# Fitting a nanobody to a NIL domain

The target is a NIL domain-containing protein from Chloroflexota, possibly just one domain of it. The site spans a helix and the strands beside it.

Target sequence: MVTRNLRLNYPPTLAGRPVLQELIRSFELKVNLRQAHITLEEGWLEASVEGDPREIARAIAWLESEGVKVDQLGET

Starting nanobody (VHH): QVQLQESGGGLVQPGGSLRLSCAASGTISDIDVLGWYRQAPGKERELVASIELNGRTNYAESVEGRFTISRDNVKNTLYLQMNSLKPEDTAMYYCRDVYRNSWGQGTQVTVSS

Co-folded model of the target and the binder:
């Protein structure tokens, strides 16, 4: 089990789509929300994800396939 | 750390095809998620396709049905078959070990008449 700090950047085309809910439901990860900024034009979340390294990699790739820009902010 | 090297880029006409390869310096059977990304001039890098060790794939909407990602864990090589190429596919293409955030140097694909 490892923890990775991520920033998820949402384009406006994802407005109304529950990306955080889908992430939590689709992957075996503990998600701890740190900060969020959501507007009609854009949104971003900063969160830590904790779990198996493979699951973290799968979640990152899935997010990016959906158009979410994922910045890795470092490890803890 | 596994080092990654892309090849197979080039100039191609619209409607054409290219096959990109990404050779690894070590075994990739320990790497669960490998991906192809691209960056066009003036744009942010975006995921094109990814493949998990179990064979599951993800594709960006813009390439679905035209591009196919595959991996050969015996040859330690990741592939991207690109069909029905369009000018908007013009970009530098990179392979990536997603978890380790390790990138190749890139190979240029240019689609122009």
């Amino acid at each position: 089990m490892v923890t990775r700090n991520l920033r998820l950047n949402y384009p406006p085309t994802l407005a109304g789509r529950p990306v955080l809910q889908e992430l939590i439901r689709s992957f075996e990860l503990k998600v701890n929300l740190r900060q969020a900024h959501i507007t009609l034009e854009e949104g971003w979340l900063e969160a830590s994800v904790e779990g198996d390294p493979r699951e973290i990699a799968r979640a990152i790739a899935w997010l990016e396939s959906e158009g979410v820009k994922v910045d890795q902010l470092g490890e803890t | 750390q596994v080092q990654l090297q892309e090849s197979g880029g080039g100039l191609v006409q619209p409607g054409g095809s290219l096959r990109l390869s990404c050779a690894a310096s070590g075994t990739i059977s320990d790497i669960d998620v490998l991906g192809w990304y691209r960056q066009a001039p003036g744009k942010e890098r975006e995921l094109v396709a990814s493949i998990e060790l179990n064979g599951r794939t993800n594709y960006a909407e813009s390439v679905e049905g035209r591009f196919t990602i595959s991996r050969d864990n015996v040859k330690n090589t990741l592939y991207l078959q690109m069909n029905s190429l369009k000018p908007e596919d013009t970009a530098m293409y990179y392979c990536r070990d997603v978890y380790r955030n390790s990138w190749g140097q890139g190979t240029q694909v240019t689609v122009s008449s």

Every structure and binding outcome here is computed, and none is measured. Numbering runs sequentially along each chain, and residues belong to the nanobody unless marked as the target's. Each round modifies the best design so far.

## Along the target helix

Should I expect D32K+Y59T to boost binding? No, expect a steep decline, with no reliable placement of the nanobody. D32 in CDR1 originally rests against target R54 and forms a salt bridge with target R58, so lysine probably meets repulsion there. Y59 in CDR2 only grazes target S65, though its replacement may also matter.

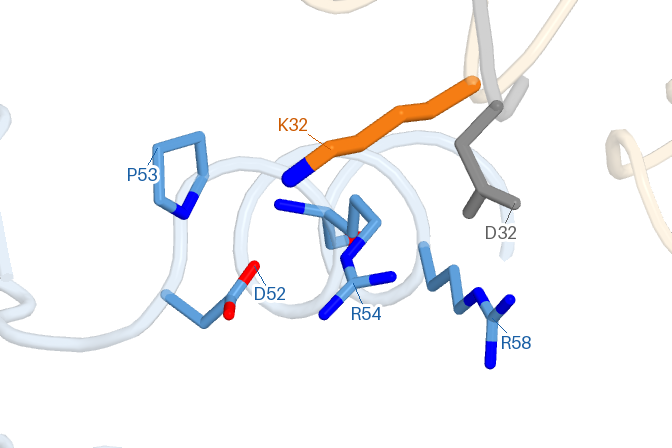
D32K overlaid on the earlier pose near target R54 and R58, with the old side chain gray, the new one orange and target residues blue. Throughout, dashed lines are the polar contacts of just the one model drawn; the text goes by what most predictions agree on, which may be fewer bonds.

How does S50A+R96F stack up against the starting design? It is predicted to fall behind. Position 50 in CDR2 skims target A61 either way. In CDR3, phenylalanine gives up R96's salt bridge to target E64 and finds no lasting contact, a likely cost. Framework L47 also leaves target A61.

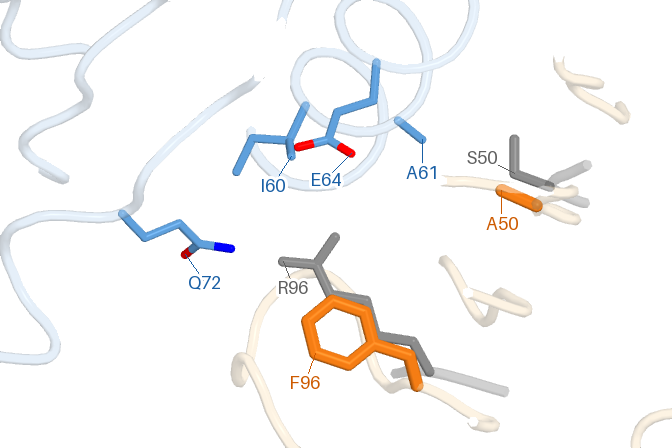
S50A+R96F beside target I60, A61 and E64.

How would V98L+N101T change engagement with the target? It greatly weakens predicted engagement and leaves the pose uncertain. In CDR3, V98 sits against target A57 and I60, where the longer leucine may not fit. N101 only brushes target Q72, but the two effects cannot be separated.

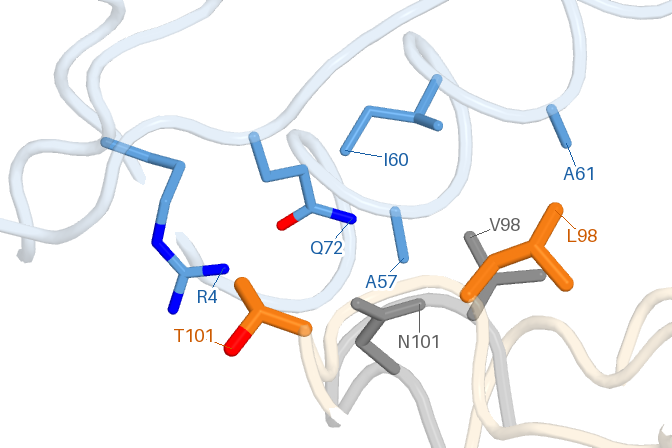
V98L+N101T overlaid on the earlier pose near target A57, I60 and Q72.

Should I expect D32E+V98H to improve binding? No, a large drop is predicted. E32 keeps the bridge to target R58, but H98 shifts from target A57 and I60 to A61. E52 loses its bridge to target R58, and Y99 its backbone hydrogen bond to target R4, suggesting that a bulkier, more polar residue at 98 disturbs the fit.

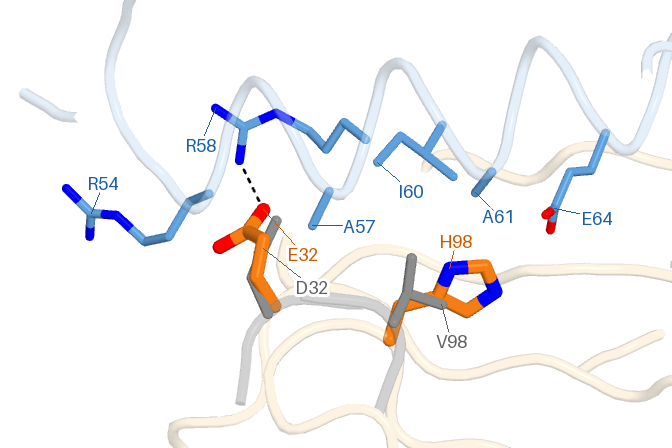
D32E+V98H near target R54, R58, I60 and A61.

## CDR3 between helix and strands

How does N58F+Y99E compare with the starting design? It trails in the prediction. F58 in CDR2 turns glancing contact into packing on target A61, W62 and S65. However, Y99 lies across target R4, P53, I56 and A57 and hydrogen-bonds to that arginine, whereas E99 reaches only target P53 and R54. Losing the ring plausibly outweighs the gain.

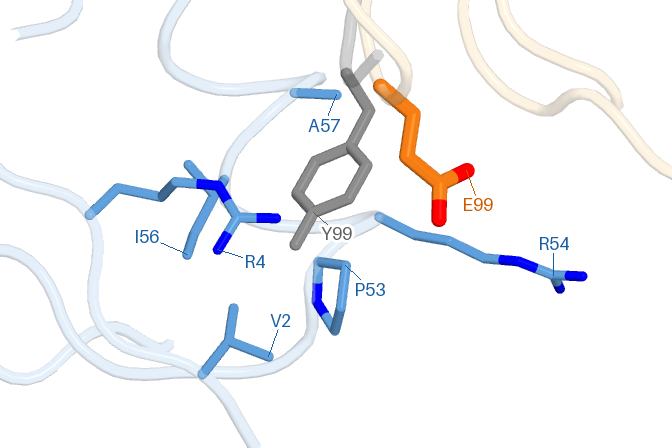
Y99E among target R4, P53, R54, I56 and A57.

How would S50Y+N101F change engagement? It strengthens predicted engagement, and both substitutions carry forward. Where asparagine hardly reaches target Q72, F101 nestles among target L6, I60, V70, D71 and Q72, while Y50 settles onto target A61. Covering this largely nonpolar surface probably offsets losses elsewhere, including Y99's side-chain hydrogen bond to target R4. V98 also shifts from target A57 to A61.

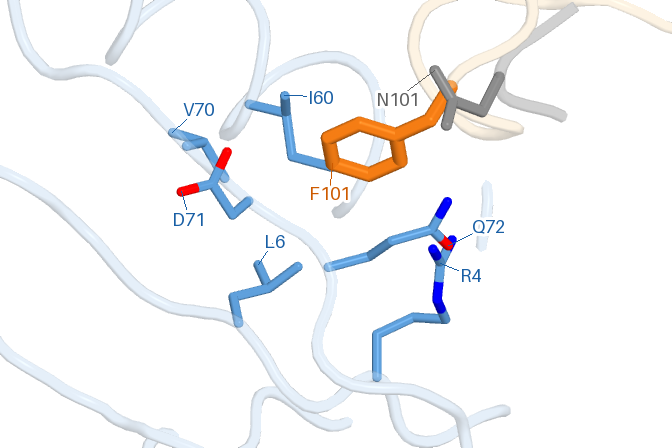
N101F beside target L6, I60, V70, D71 and Q72.

Should I expect Y99F+F101M to boost binding further? No, expect a sharp decline. F99 retains tyrosine's contacts and adds target V2, while M101 loses target L6 and I60. Flexible methionine may fill this patch less well than a ring, though the missing hydroxyl at 99 could contribute.

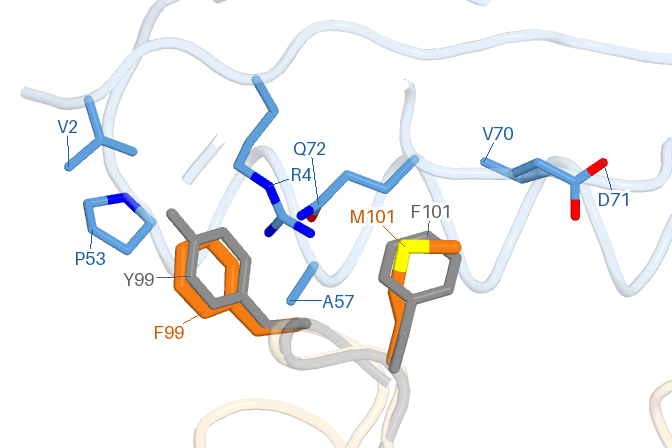
Y99F+F101M near target V2, R4, V70 and Q72.

How does R96A+Y99S stack up against the best design so far? It is predicted to land far behind. A96 cannot bridge to target E64, and S99 keeps the backbone hydrogen bond but packs only against target A57. Framework R45 picks up target E64, apparently too little compensation when D32 also loses its bridge to target R58.

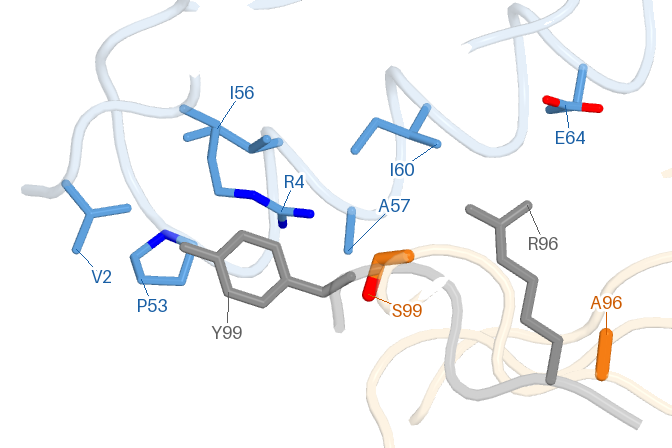
R96A+Y99S near target R4, A57 and E64.

What would Y99E+F101N do to engagement? It weakens it severely in the model. E99 touches only target R54 and A57, and N101 returns to grazing target Q72. Removing these rings probably uncovers more nonpolar surface than extra packing by L47 and Y50 can make up for.

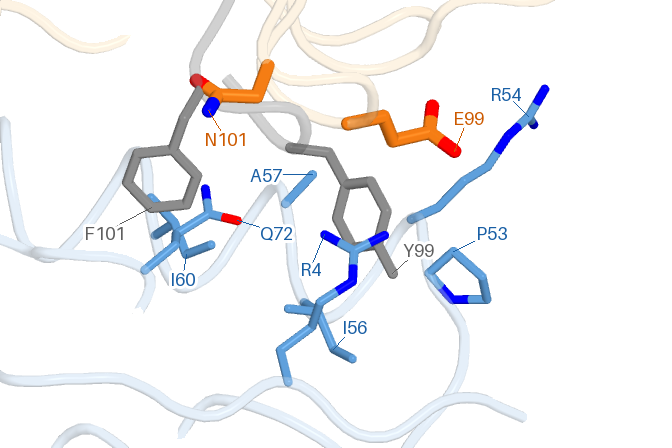
Y99E+F101N near target R54, A57 and Q72.

Is Y50V+Y99W likely to boost binding? No, a large decline is predicted. V50 still meets target A61, and W99 preserves tyrosine's contacts while adding target V2. The contacts do not explain this loss, though tryptophan's bulk might strain the fit.

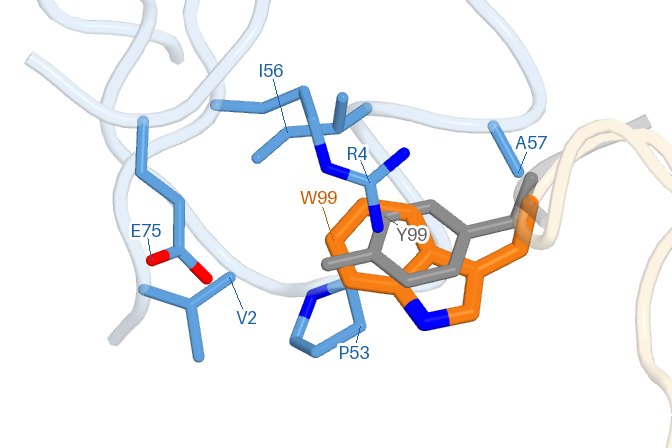
Y99W among target V2, R4, P53, I56 and A57.

Where does V33A+Y99R stand against the best design so far? Far behind in the prediction, with no dependable pose. Alanine shortens a CDR1 side chain that rests on target A57 and R58, and arginine would bring positive charge toward target R4. Either could be costly.

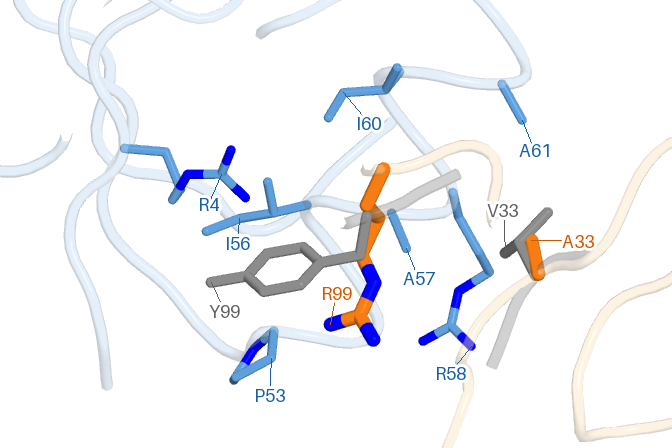
V33A+Y99R overlaid on the earlier pose near target R4, A57 and R58.

How would V98D+F101K alter engagement? Predicted engagement falls sharply, and no convincing complex emerges. V98 lies against target I60 and A61, and F101 covers target L6, I60 and V70. Burying charges against these nonpolar residues is probably unfavorable.

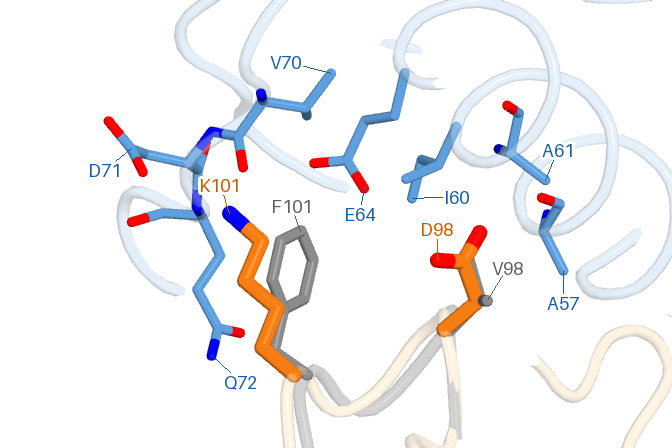
V98D+F101K overlaid on the earlier pose near target I60, A61 and V70.

## The charged rim and the nonpolar center

Should I expect D32E+Y50V to boost binding? Yes, a boost is predicted, and both substitutions carry forward. The longer E32 keeps its contact with target R54 and its bridge to target R58, and now packs along R58 too. V50 maintains contact with target A61. Glutamate's reach may explain the gain, but neither change is tested alone. Their earlier setbacks may therefore owe more to their partners, V98H and Y99W.

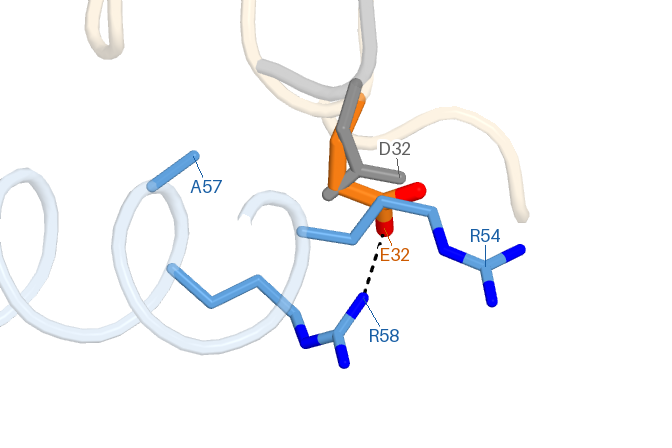
D32E beside target R54, A57 and R58.

How does E32D+Y99E stack up against this updated design? It is predicted to be far behind, with its placement unresolved. Aspartate works at 32 in earlier designs, so suspicion falls mainly on trading the ring that covers target P53, I56 and A57 for a charge.

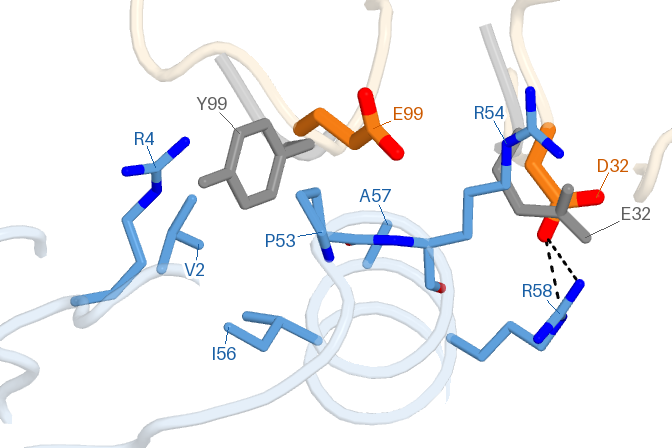
E32D+Y99E near target R4, P53, R54 and R58.

How would V98D+Y99F change engagement? It greatly weakens modelled engagement. F99 keeps most of tyrosine's contacts, but D98 makes only faint contact where valine packs on target I60 and A61. Framework Y37 also loses its hydrogen bond to target E64. An acid again seems ill suited to this nonpolar stretch.

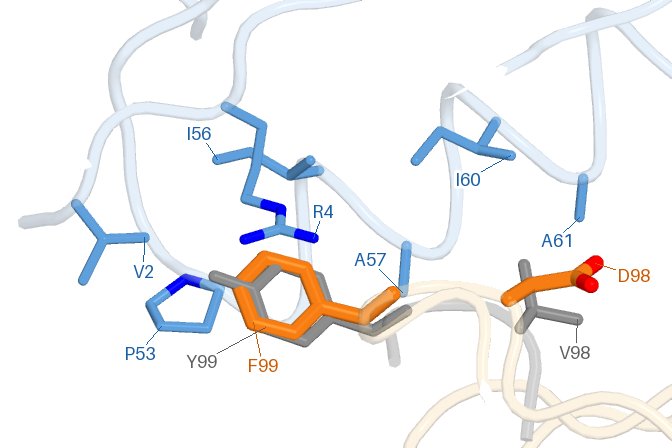
V98D+Y99F near target R4, I56, I60 and A61.

Should I expect E32L+R96L to help binding? No, expect a steep fall, with no trustworthy pose. Leucine can replace neither E32's bridge to target R58 nor R96's to target E64, suggesting that these positions need complementary charge more than hydrophobicity.

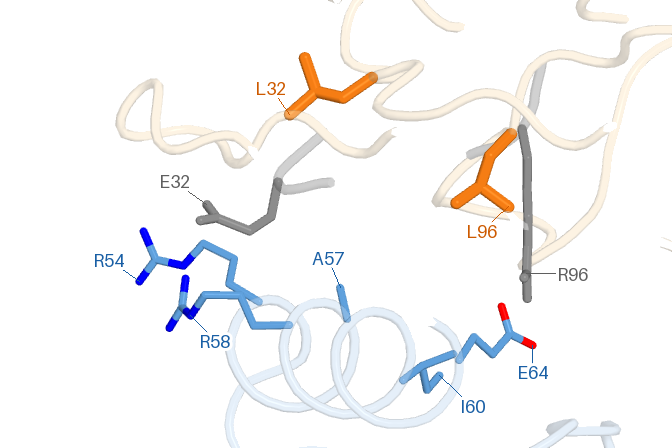
E32L+R96L overlaid on the earlier pose near target R58 and E64.

How does Y99M+F101G compare with the best design so far? It trails badly in the prediction, and its position on the target is uncertain. Methionine lacks tyrosine's flat ring, while glycine removes the side chain that covers target L6, I60, V70 and their neighbors. CDR3 probably loses much of its grip.

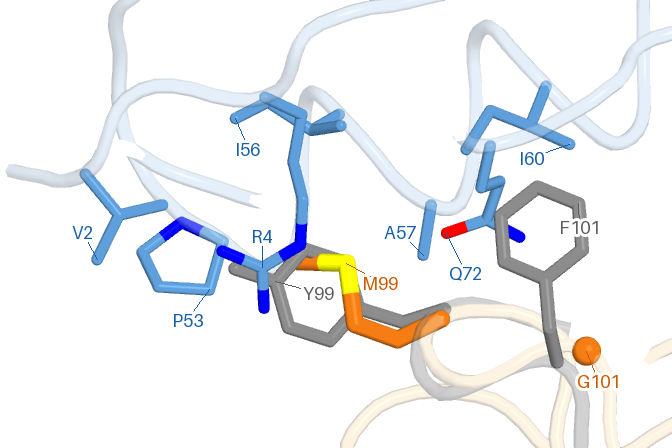
Y99M+F101G near target R4, I56, I60 and Q72.

What would E32W+Y99E do to engagement? It is predicted to weaken it greatly. W32 touches target R54 but loses target R58, which now lies near the nanobody's like-charged R56. E99 gains a salt bridge to target R4, seemingly a poor trade for the backbone hydrogen bond and broader packing.

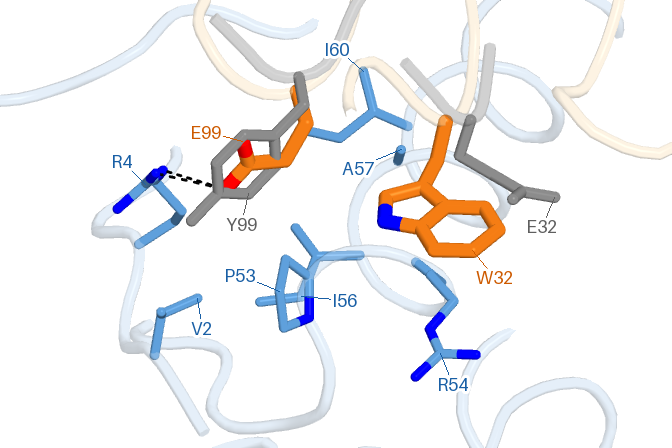
E32W+Y99E near target R4, R54, I56 and A57.

Should I expect E32T+Y99F to boost binding? No, expect a large decline. T32 loses the bridge to target R58, although E52 forms one, and F99 packs broadly but lacks the backbone hydrogen bond to target R4. Other F99 variants keep that bond, so its loss is not inevitable with phenylalanine.

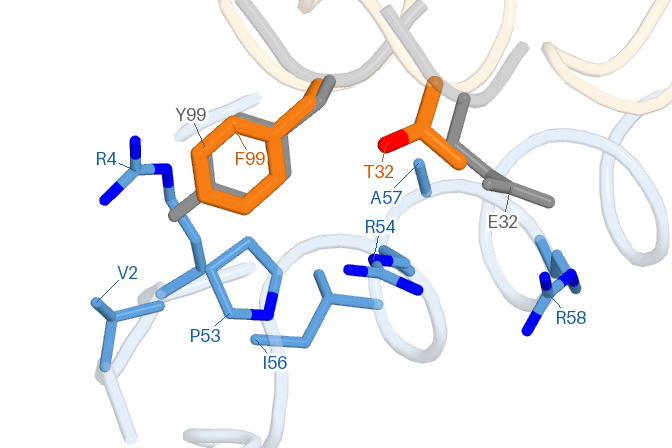
E32T+Y99F near target R4, P53, R54 and R58.

## The whole interface

The best design overall is D32E+S50V+N101F, which has a confidently modelled interface and is predicted to bind better than the start.

Final sequence: QVQLQESGGGLVQPGGSLRLSCAASGTISDIEVLGWYRQAPGKERELVAVIELNGRTNYAESVEGRFTISRDNVKNTLYLQMNSLKPEDTAMYYCRDVYRFSWGQGTQVTVSS

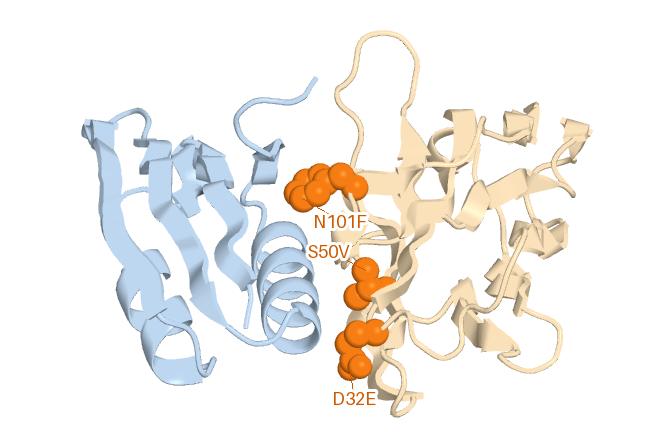
The final complex, with the target pale blue, the nanobody pale orange and side chains that differ from the start as orange spheres.

The predictions favor matched charges around a snug nonpolar center. Position 32 suits an acid, with glutamate reaching along target R58, while R96 pairs with target E64, supported by Y37. Compact valines at 33, 50 and 98 cover the target helix around A57, I60 and A61.

They also favor aromatic rings where helix meets strands: tyrosine at 99 against target R4, P53, I56 and A57, and phenylalanine at 101 over target L6, I60 and V70. Every variant that replaces Y99 fares worse, even with another ring.

The changes to avoid are removing or reversing the charge at 32, neutralizing 96, adding bulk or charge at 98, and giving up Y99 or F101. Because all substitutions come in pairs, these preferences for individual positions remain inferences.